# Editing an antibody against a response regulator

A loop tyrosine, held between the antibody's heavy and light chains, is the landmark of this site on a response regulator from Chitinophagaceae. Nearby helices mix nonpolar and acidic side chains.

Target sequence: MAKILILDDDLDLLSIVKSLLKKKGFDVWTFANWQKAWESIKNNKPNLVLLDVFLKGGDGIDVCRKIRSTASTRRMPIIMFSSYPNFAEVAIHEFGADEFIAKPFELNEMVNKIRNVLSVKSLVN

Starting antibody Fv: VH: QVQLQESGPGLVKPSETLSLTCTVSGGSTRVLFYTWIRQPPGKGLEWIGYILKSGTTNYNPSLKSRVTISVDTSKSQFSLKLSSVTAADTAVYYCATEVYSRGSFVIFIDVWGHGTTVTVSS VL: DIQMTQSPSSVSASVGDRVTITCRASQGIIIALAWYQQKPGKAPKLLIYAASRLQSGVPSRFSGSGSGTDFTLTISSLQPEDFATYYCQQNYSTPYTFGQGTKVEIK

Co-folded model of the target and the binder:
Amino acid sequence: MAKILILDDDLDLLSIVKSLLKKKGFDVWTFANWQKAWESIKNNKPNLVLLDVFLKGGDGIDVCRKIRSTASTRRMPIIMFSSYPNFAEVAIHEFGADEFIAKPFELNEMVNKIRNVLSVKSLVN
Amino acid sequence: QVQLQESGPGLVKPSETLSLTCTVSGGSTRVLFYTWIRQPPGKGLEWIGYILKSGTTNYNPSLKSRVTISVDTSKSQFSLKLSSVTAADTAVYYCATEVYSRGSFVIFIDVWGHGTTVTVSS
Amino acid sequence: DIQMTQSPSSVSASVGDRVTITCRASQGIIIALAWYQQKPGKAPKLLIYAASRLQSGVPSRFSGSGSGTDFTLTISSLQPEDFATYYCQQNYSTPYTFGQGTKVEIK
């Protein structure tokens, strides 16, 4: 069962996405605080991180860069999401995310991208 | 502080290729997009396209078939080529940089070059 | 494509007047909107980004407001150096688009 960590400060979004992804066969860990999420990423090594660009108290781009610059986590699969679609190219090509999802999104889009990223990263590893 | 200067021929013959270079000085790690915009005489502003340091481009669909934007990070330069020009391509051409704002989480143009006039004429 | 519609196309005003310029997007852009000032023969200059954030070095008489589709630039007390053309621009999605411009002239 793949372990998905989600970092987003929208608690309603976290609750909904957690419930729906669990129904699709994922184990889901939710965080609203980036420092707590980072400690969990380091110590528990989820299979994939879903990361909101917009965070109160932090910047999702800084979290993505932190993961990529830390040797033990630099290969962690990351999908970023944002309400601003022009971040897609930057997230992937400048900040090192594996994929991007624009808000609002459909659950099937999210699930398909999670499965695709996990499949691709497994083949490379 | 980022500073931008356009350079290139001010006169281009119809059907030829317009070629401009923007030299970037005082570079910033905050710059995300290297951008071209133009303004025909007495008219408004038209976004041409941008390039990322990675070489990824995005062009205005109205110009896409004729536009090439490239970047040379070793020279701190990016360039515009517009092929098959006509009198309608006569304009002031601006280069610009776009940055990310941490506080607002948006990308926006923060610095404009001085502009260079390109006239398409026999 | 997102169309940006400015109004008015021109305004005739006196020094000290309050000037309001509006910009409407054809679809929602959240706060991804910038305002520029352009004087004849000069490059545009950034005034406001993210709908309401004042660029460094820009006088506090300039302010921006709005979100979604409806945006406003306000000059609280017009000064002689403020006679120029003003443009809004959406930077939400490509192609990035500008309003048609608003010329502020001396009455």

Nothing here is measured in a lab: structures and outcomes alike are computed. Numbering runs sequentially along each chain. Antibody residues are marked heavy or light, and all others belong to the target. Each mutant is compared with the parent sequence, the best design so far.

## Heavy p.Thr56Phe

Problem: Heavy Thr56, in CDR-H2, rests against Glu89 and His93. Is phenylalanine here one to keep or toss?

Solution: Keep; predicted binding improves, and this becomes the parent sequence. The ring meets the same residues, probably offering more nonpolar surface. Hydrogen bonds appear from heavy Ser54 to Glu94 and between the backbones of light Tyr92 and target Asn86, while heavy Tyr50 loses its bond to Glu89.

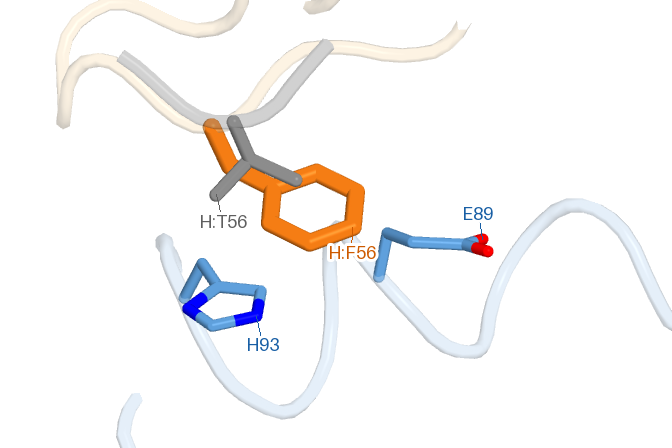
Heavy p.Thr56Phe, with the old side chain gray, the new one orange, and target Glu89 and His93 blue. Here and below, any dashes link polar atoms that lie close in one sampled model; a bond that most other predictions lack is treated as absent in the text.

## Heavy p.Tyr50Met, heavy p.Ser54Pro, light p.Tyr96Leu

Problem: Heavy Tyr50 grazes Glu89, heavy Ser54 hydrogen-bonds to Glu94, and light Tyr96 to Asn86. True or false: with methionine, proline and leucine, respectively, the antibody binds less well?

Solution: True, predicted binding is far worse. The pose changes: heavy Met50 meets Tyr84 and Phe87, light Leu96 meets Tyr84, and heavy Pro54 has no lasting contact. Losing hydrogen-bond donors may unmoor the antibody.

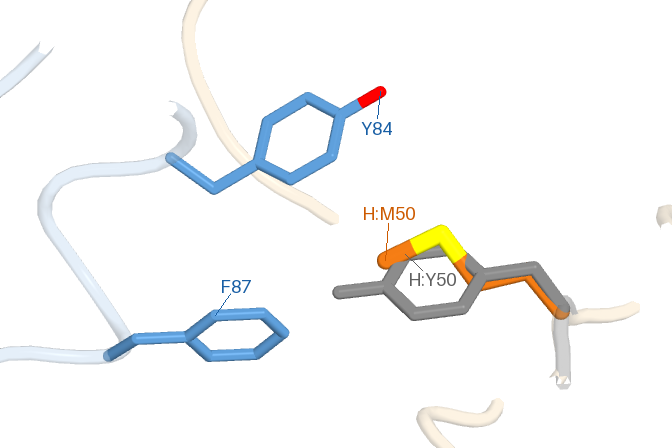
Heavy p.Tyr50Met beside target Tyr84 and Phe87, with the old binder laid onto the new pose.

## Heavy p.Ser54Gln

Problem: Heavy Ser54 bonds to Glu94 through both backbone and side chain. How does a glutamine mutant compare with the parent sequence?

Solution: It is predicted to bind far more weakly. Glutamine bonds to Glu94 and the His93 backbone, but heavy Leu52 loses Glu89, Val90 and Glu94. The longer side chain may prop CDR-H2 away from the helix.

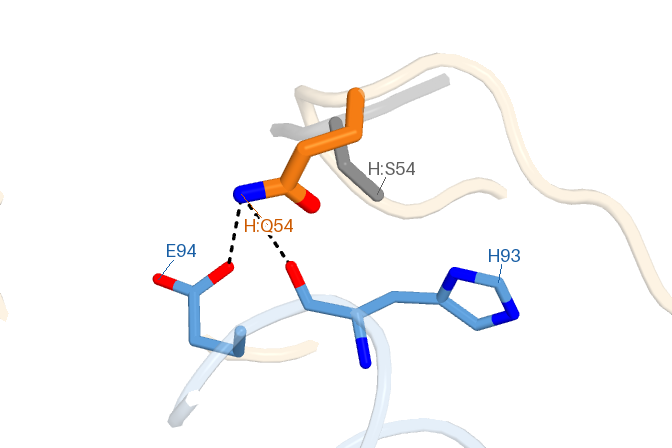
Heavy p.Ser54Gln beside target His93 and Glu94.

## Heavy p.Phe56Tyr, heavy p.Phe105Gly

Problem: Heavy Phe56 lies against Glu89 and His93, and heavy Phe105, in CDR-H3, against Phe54. Should tyrosine and glycine enhance or reduce affinity?

Solution: They are expected to enhance it, and both carry forward. Heavy Tyr56 keeps the same partners, while heavy Gly105 only brushes Phe54, Tyr84 and Phe87. Glycine may let the loop settle more comfortably, though neither edit is tested alone.

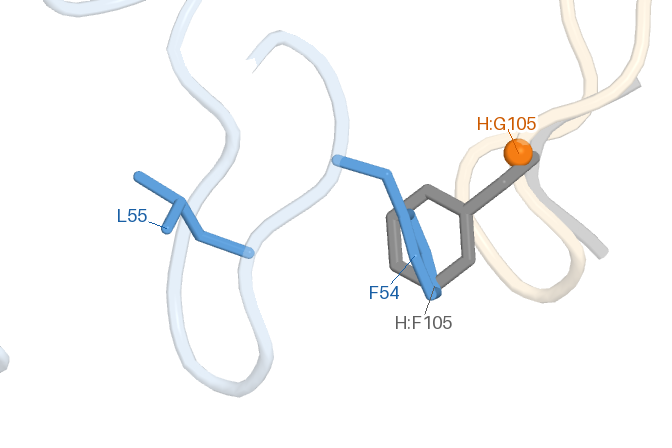
Heavy p.Phe105Gly beside target Phe54 and Leu55.

## Heavy p.Gly103Thr, heavy p.Ile107Leu, light p.Ser93Asp

Problem: Heavy Gly103 skims Phe54, heavy Ile107 leans on Phe87, and light Ser93 grazes Pro85. Keep or toss threonine, leucine and aspartate?

Solution: Keep; modelled binding improves, and all three join the parent sequence. Heavy Thr103 still skims Phe54, heavy Leu107 reaches Asn86 as well as Phe87, and light Asp93 settles against Pro85. Closer fit may outweigh heavy Leu52 leaving Val90 and heavy Asn58 losing its bond to Glu89, but this mutant cannot apportion credit.

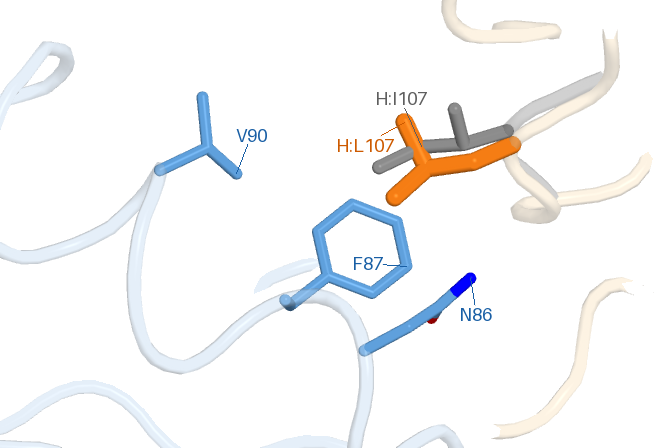
Heavy p.Ile107Leu beside target Asn86, Phe87 and Val90.

## Heavy p.Tyr34Phe, heavy p.Tyr56Val, heavy p.Thr103Asp

Problem: Heavy Tyr34 has no stable target contact, heavy Tyr56 covers Glu89 and His93, and heavy Thr103 brushes Phe54. True or false: phenylalanine, valine and aspartate weaken binding?

Solution: False; the mutant is predicted to bind about as well, and the parent sequence stays. Contacts are essentially unchanged. Heavy Val56 still meets Glu89 and His93, suggesting that nonpolar surface matters more here than a ring.

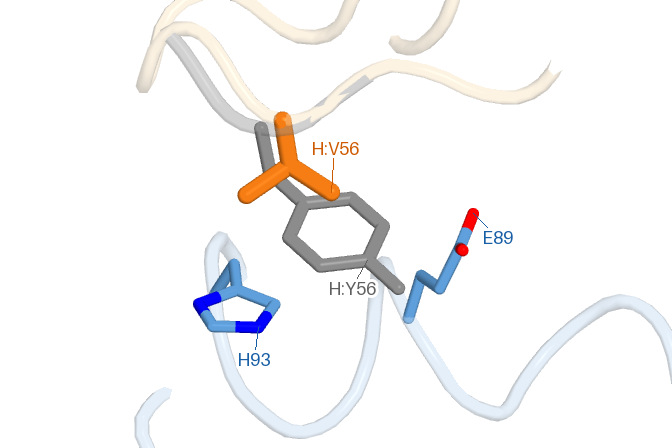
Heavy p.Tyr56Val beside target Glu89 and His93.

## Light p.Tyr92Phe

Problem: Light Tyr92, in CDR-L3, sits against Tyr84 and Pro85 and shares a backbone hydrogen bond with Asn86. How does the phenylalanine mutant compare?

Solution: It is predicted to bind much as the parent sequence does, and is not adopted. These contacts all survive, so the hydroxyl appears dispensable.

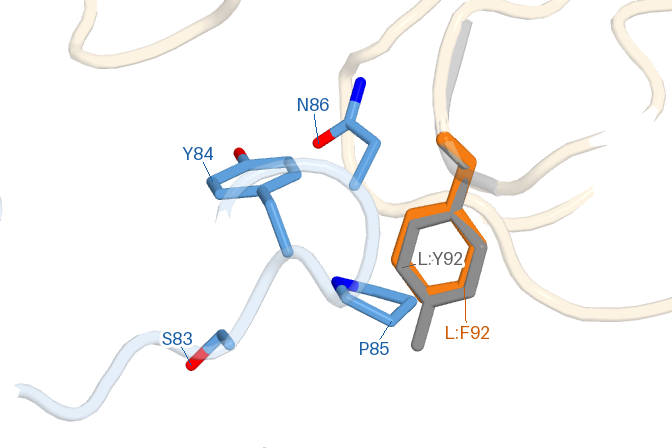
Light p.Tyr92Phe beside target Ser83, Tyr84, Pro85 and Asn86.

## Heavy p.Arg102Val

Problem: Heavy Arg102, in CDR-H3, forms salt bridges with Asp59 and Asp62. Is valine affinity-enhancing or affinity-reducing?

Solution: It is expected to be reducing, and is dropped. Valine only grazes Phe54 and Asp59, while heavy Leu52 trades Glu89 for Val90. The likely cost is the lost charge pairing, which a short, neutral side chain cannot supply.

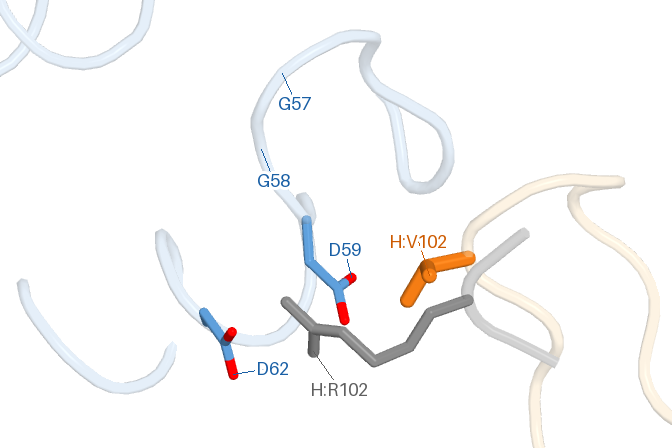
Heavy p.Arg102Val beside target Gly57, Gly58, Asp59 and Asp62.

## Heavy p.Leu32Ile, heavy p.Gly105Asp, light p.Tyr96Phe

Problem: Heavy Leu32, in CDR-H1, nestles against Val90 and Phe95. Heavy Gly105 skims Phe54, Tyr84 and Phe87, and light Tyr96 hydrogen-bonds to Asn86. Keep or toss isoleucine, aspartate and phenylalanine?

Solution: Toss; computed binding worsens sharply. Heavy Ile32 loses Phe95, heavy Asp105 presses on Phe54, and light Phe96 touches Asn86 without bonding. Other contacts slip too, including heavy Tyr100 on Phe87. Both the missing hydroxyl and a charge beside an aromatic patch are plausible causes.

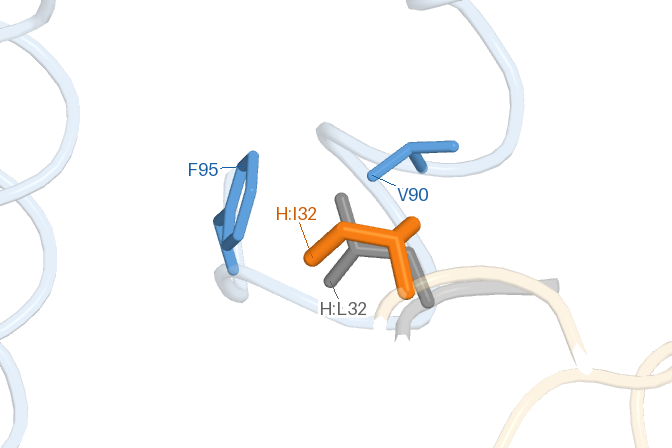
Heavy p.Leu32Ile beside target Val90 and Phe95.

## Heavy p.Leu107Ile

Problem: Heavy Leu107 contacts Asn86 and Phe87. True or false: returning to isoleucine weakens binding?

Solution: False; predicted binding is about equal, and leucine stays. Isoleucine keeps Phe87 but not Asn86, and heavy Leu52 regains Val90. The earlier gain therefore probably owes more to heavy p.Gly103Thr, light p.Ser93Asp or both.

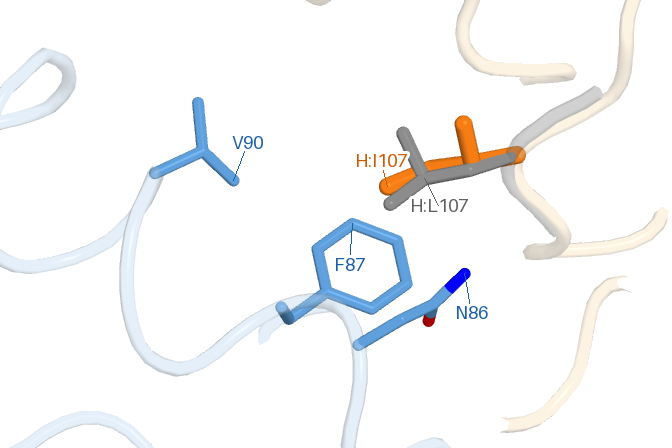
Heavy p.Leu107Ile beside target Asn86, Phe87 and Val90.

## Heavy p.Tyr56Phe, heavy p.Tyr100Leu, light p.Ala32Gly

Problem: Heavy Tyr56 meets Glu89 and His93, heavy Tyr100 in CDR-H3 spans Ile61 and Phe87, and light Ala32 in CDR-L1 supports Tyr84. How does a mutant with phenylalanine, leucine and glycine compare?

Solution: It is predicted to bind more weakly, and is set aside. Heavy Phe56 keeps its partners, but heavy Leu100 loses Ile61 and light Gly32 hardly reaches Tyr84. Heavy Arg102 also nears the like-charged Arg65. Thinner packing may be responsible, though the edits cannot be separated.

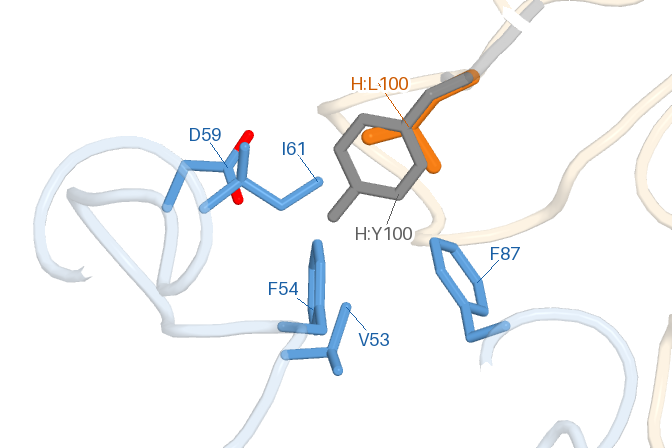
Heavy p.Tyr100Leu beside target Val53, Phe54, Asp59, Ile61 and Phe87.

## Heavy p.Ser104Ala

Problem: Heavy Ser104, in CDR-H3, makes glancing contact with Phe54. Should alanine enhance or reduce affinity?

Solution: It is expected to do neither, so serine remains. Alanine touches Phe54 just as lightly, suggesting the hydroxyl contributes little.

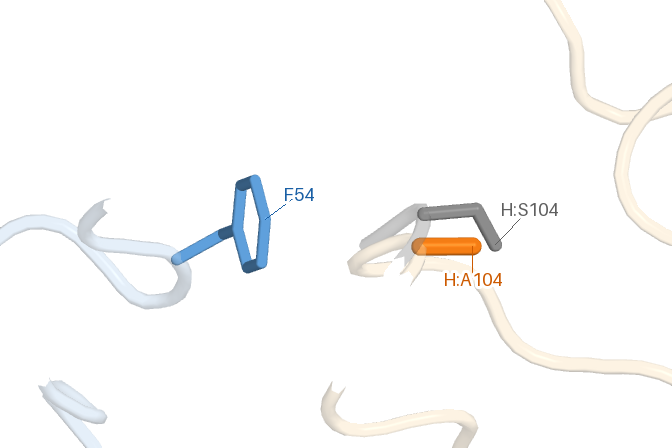
Heavy p.Ser104Ala beside target Phe54.

## Heavy p.Tyr56Phe, heavy p.Tyr100Phe

Problem: Heavy Tyr56 rests on Glu89 and His93, and heavy Tyr100 on Ile61 and Phe87. Keep or toss phenylalanine at both?

Solution: Toss; predicted binding worsens. Both rings keep their partners, so the contacts do not explain it. At least one hydroxyl seems useful. Heavy Tyr100 hydrogen-bonds to Asp59 in the starting design, but that bond is not seen in the parent sequence.

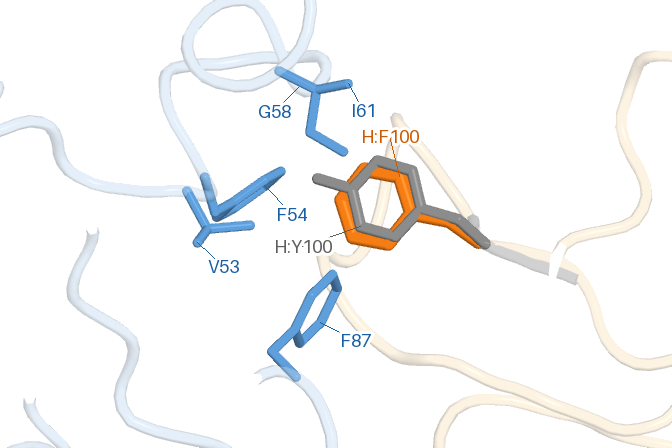
Heavy p.Tyr100Phe beside target Val53, Phe54, Gly58, Ile61 and Phe87.

## Heavy p.Leu32Ile, heavy p.Tyr50Val, heavy p.Ser104Ala

Problem: Heavy Leu32 contacts Val90 and Phe95, heavy Tyr50 again bonds to Glu89 in this parent sequence, and heavy Ser104 brushes Phe54. True or false: isoleucine, valine and alanine weaken binding?

Solution: True, the mutant is modelled to bind less well, and is dropped. Heavy Ile32 and heavy Ala104 retain their contacts, but heavy Val50 loses touch with the target, and neighboring packing on Glu89 and Asn86 loosens. Since the alanine is neutral alone, the lost tyrosine is a likely cause, though the isoleucine may contribute.

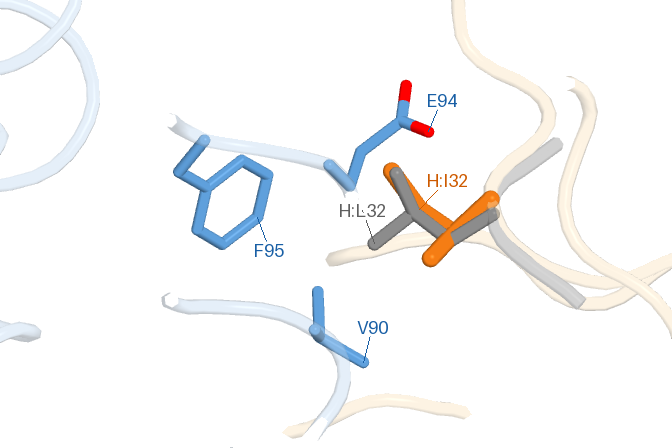
Heavy p.Leu32Ile beside target Val90, Glu94 and Phe95.

## Heavy p.Leu107Lys, light p.Ile31Asn

Problem: Heavy Leu107 lies against Asn86 and Phe87, while light Ile31 grazes Tyr84. How does a mutant with lysine and asparagine compare?

Solution: It is predicted to bind far more weakly, and is discarded. Light Asn31 gains a hydrogen bond to Tyr84, but heavy Lys107 leaves Phe87 and scarcely meets Asn86. Heavy Leu32 loses Val90 and Phe95, with heavy Val31 picking up the latter. A charge in this nonpolar spot probably disrupts the fit.

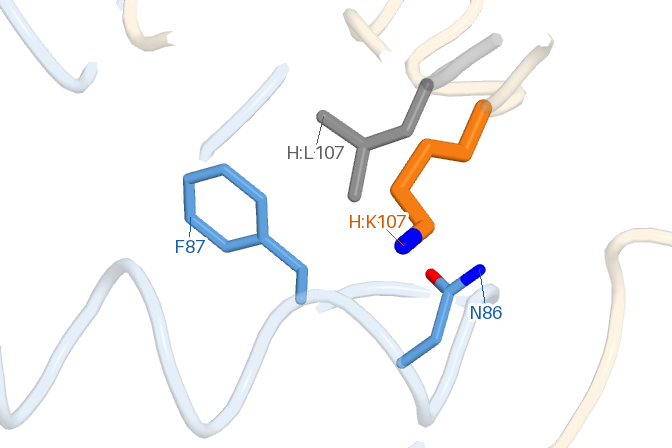
Heavy p.Leu107Lys beside target Asn86 and Phe87.

## The resulting design and what the target wants

The best design combines heavy p.Thr56Tyr, heavy p.Gly103Thr, heavy p.Phe105Gly, heavy p.Ile107Leu and light p.Ser93Asp. It is predicted to bind far better than the start, with a confidently modelled interface.

Final sequence: VH: QVQLQESGPGLVKPSETLSLTCTVSGGSTRVLFYTWIRQPPGKGLEWIGYILKSGYTNYNPSLKSRVTISVDTSKSQFSLKLSSVTAADTAVYYCATEVYSRTSGVLFIDVWGHGTTVTVSS VL: DIQMTQSPSSVSASVGDRVTITCRASQGIIIALAWYQQKPGKAPKLLIYAASRLQSGVPSRFSGSGSGTDFTLTISSLQPEDFATYYCQQNYDTPYTFGQGTKVEIK

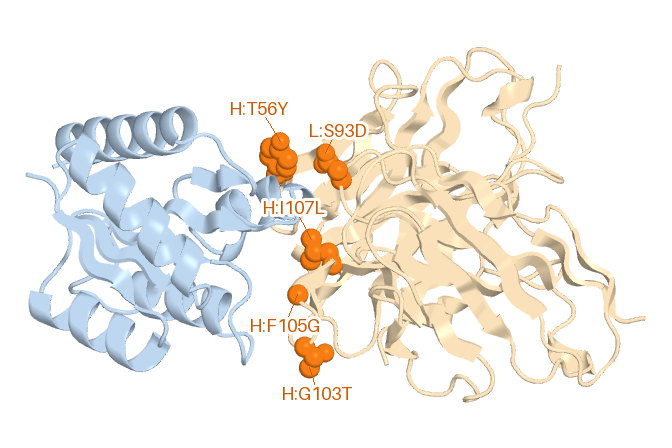
The final complex, with the target pale blue, the binder pale orange, and side chains that differ from the start as orange spheres.

Around target Tyr84 and Phe87, the predictions favor nonpolar packing: leucine or isoleucine at heavy 107, tyrosine or phenylalanine at light 92, and probably tyrosine at heavy 100. Glycine at heavy 105 appears helpful, though the evidence comes from combined edits.

Along the helix bearing Glu89 and His93, they favor nonpolar surface at heavy 56, with tyrosine the safest choice, and a small serine at heavy 54 for Glu94. They also favor heavy Arg102 opposite Asp59 and Asp62 and, less certainly, the hydrogen bonds from heavy Tyr50 to Glu89 and light Tyr96 to Asn86.

The predictions argue against lengthening heavy 54, removing those polar partners, or placing charge at heavy 105 or 107. A new hydrogen bond is no guarantee of better predicted binding when the surrounding packing gives way.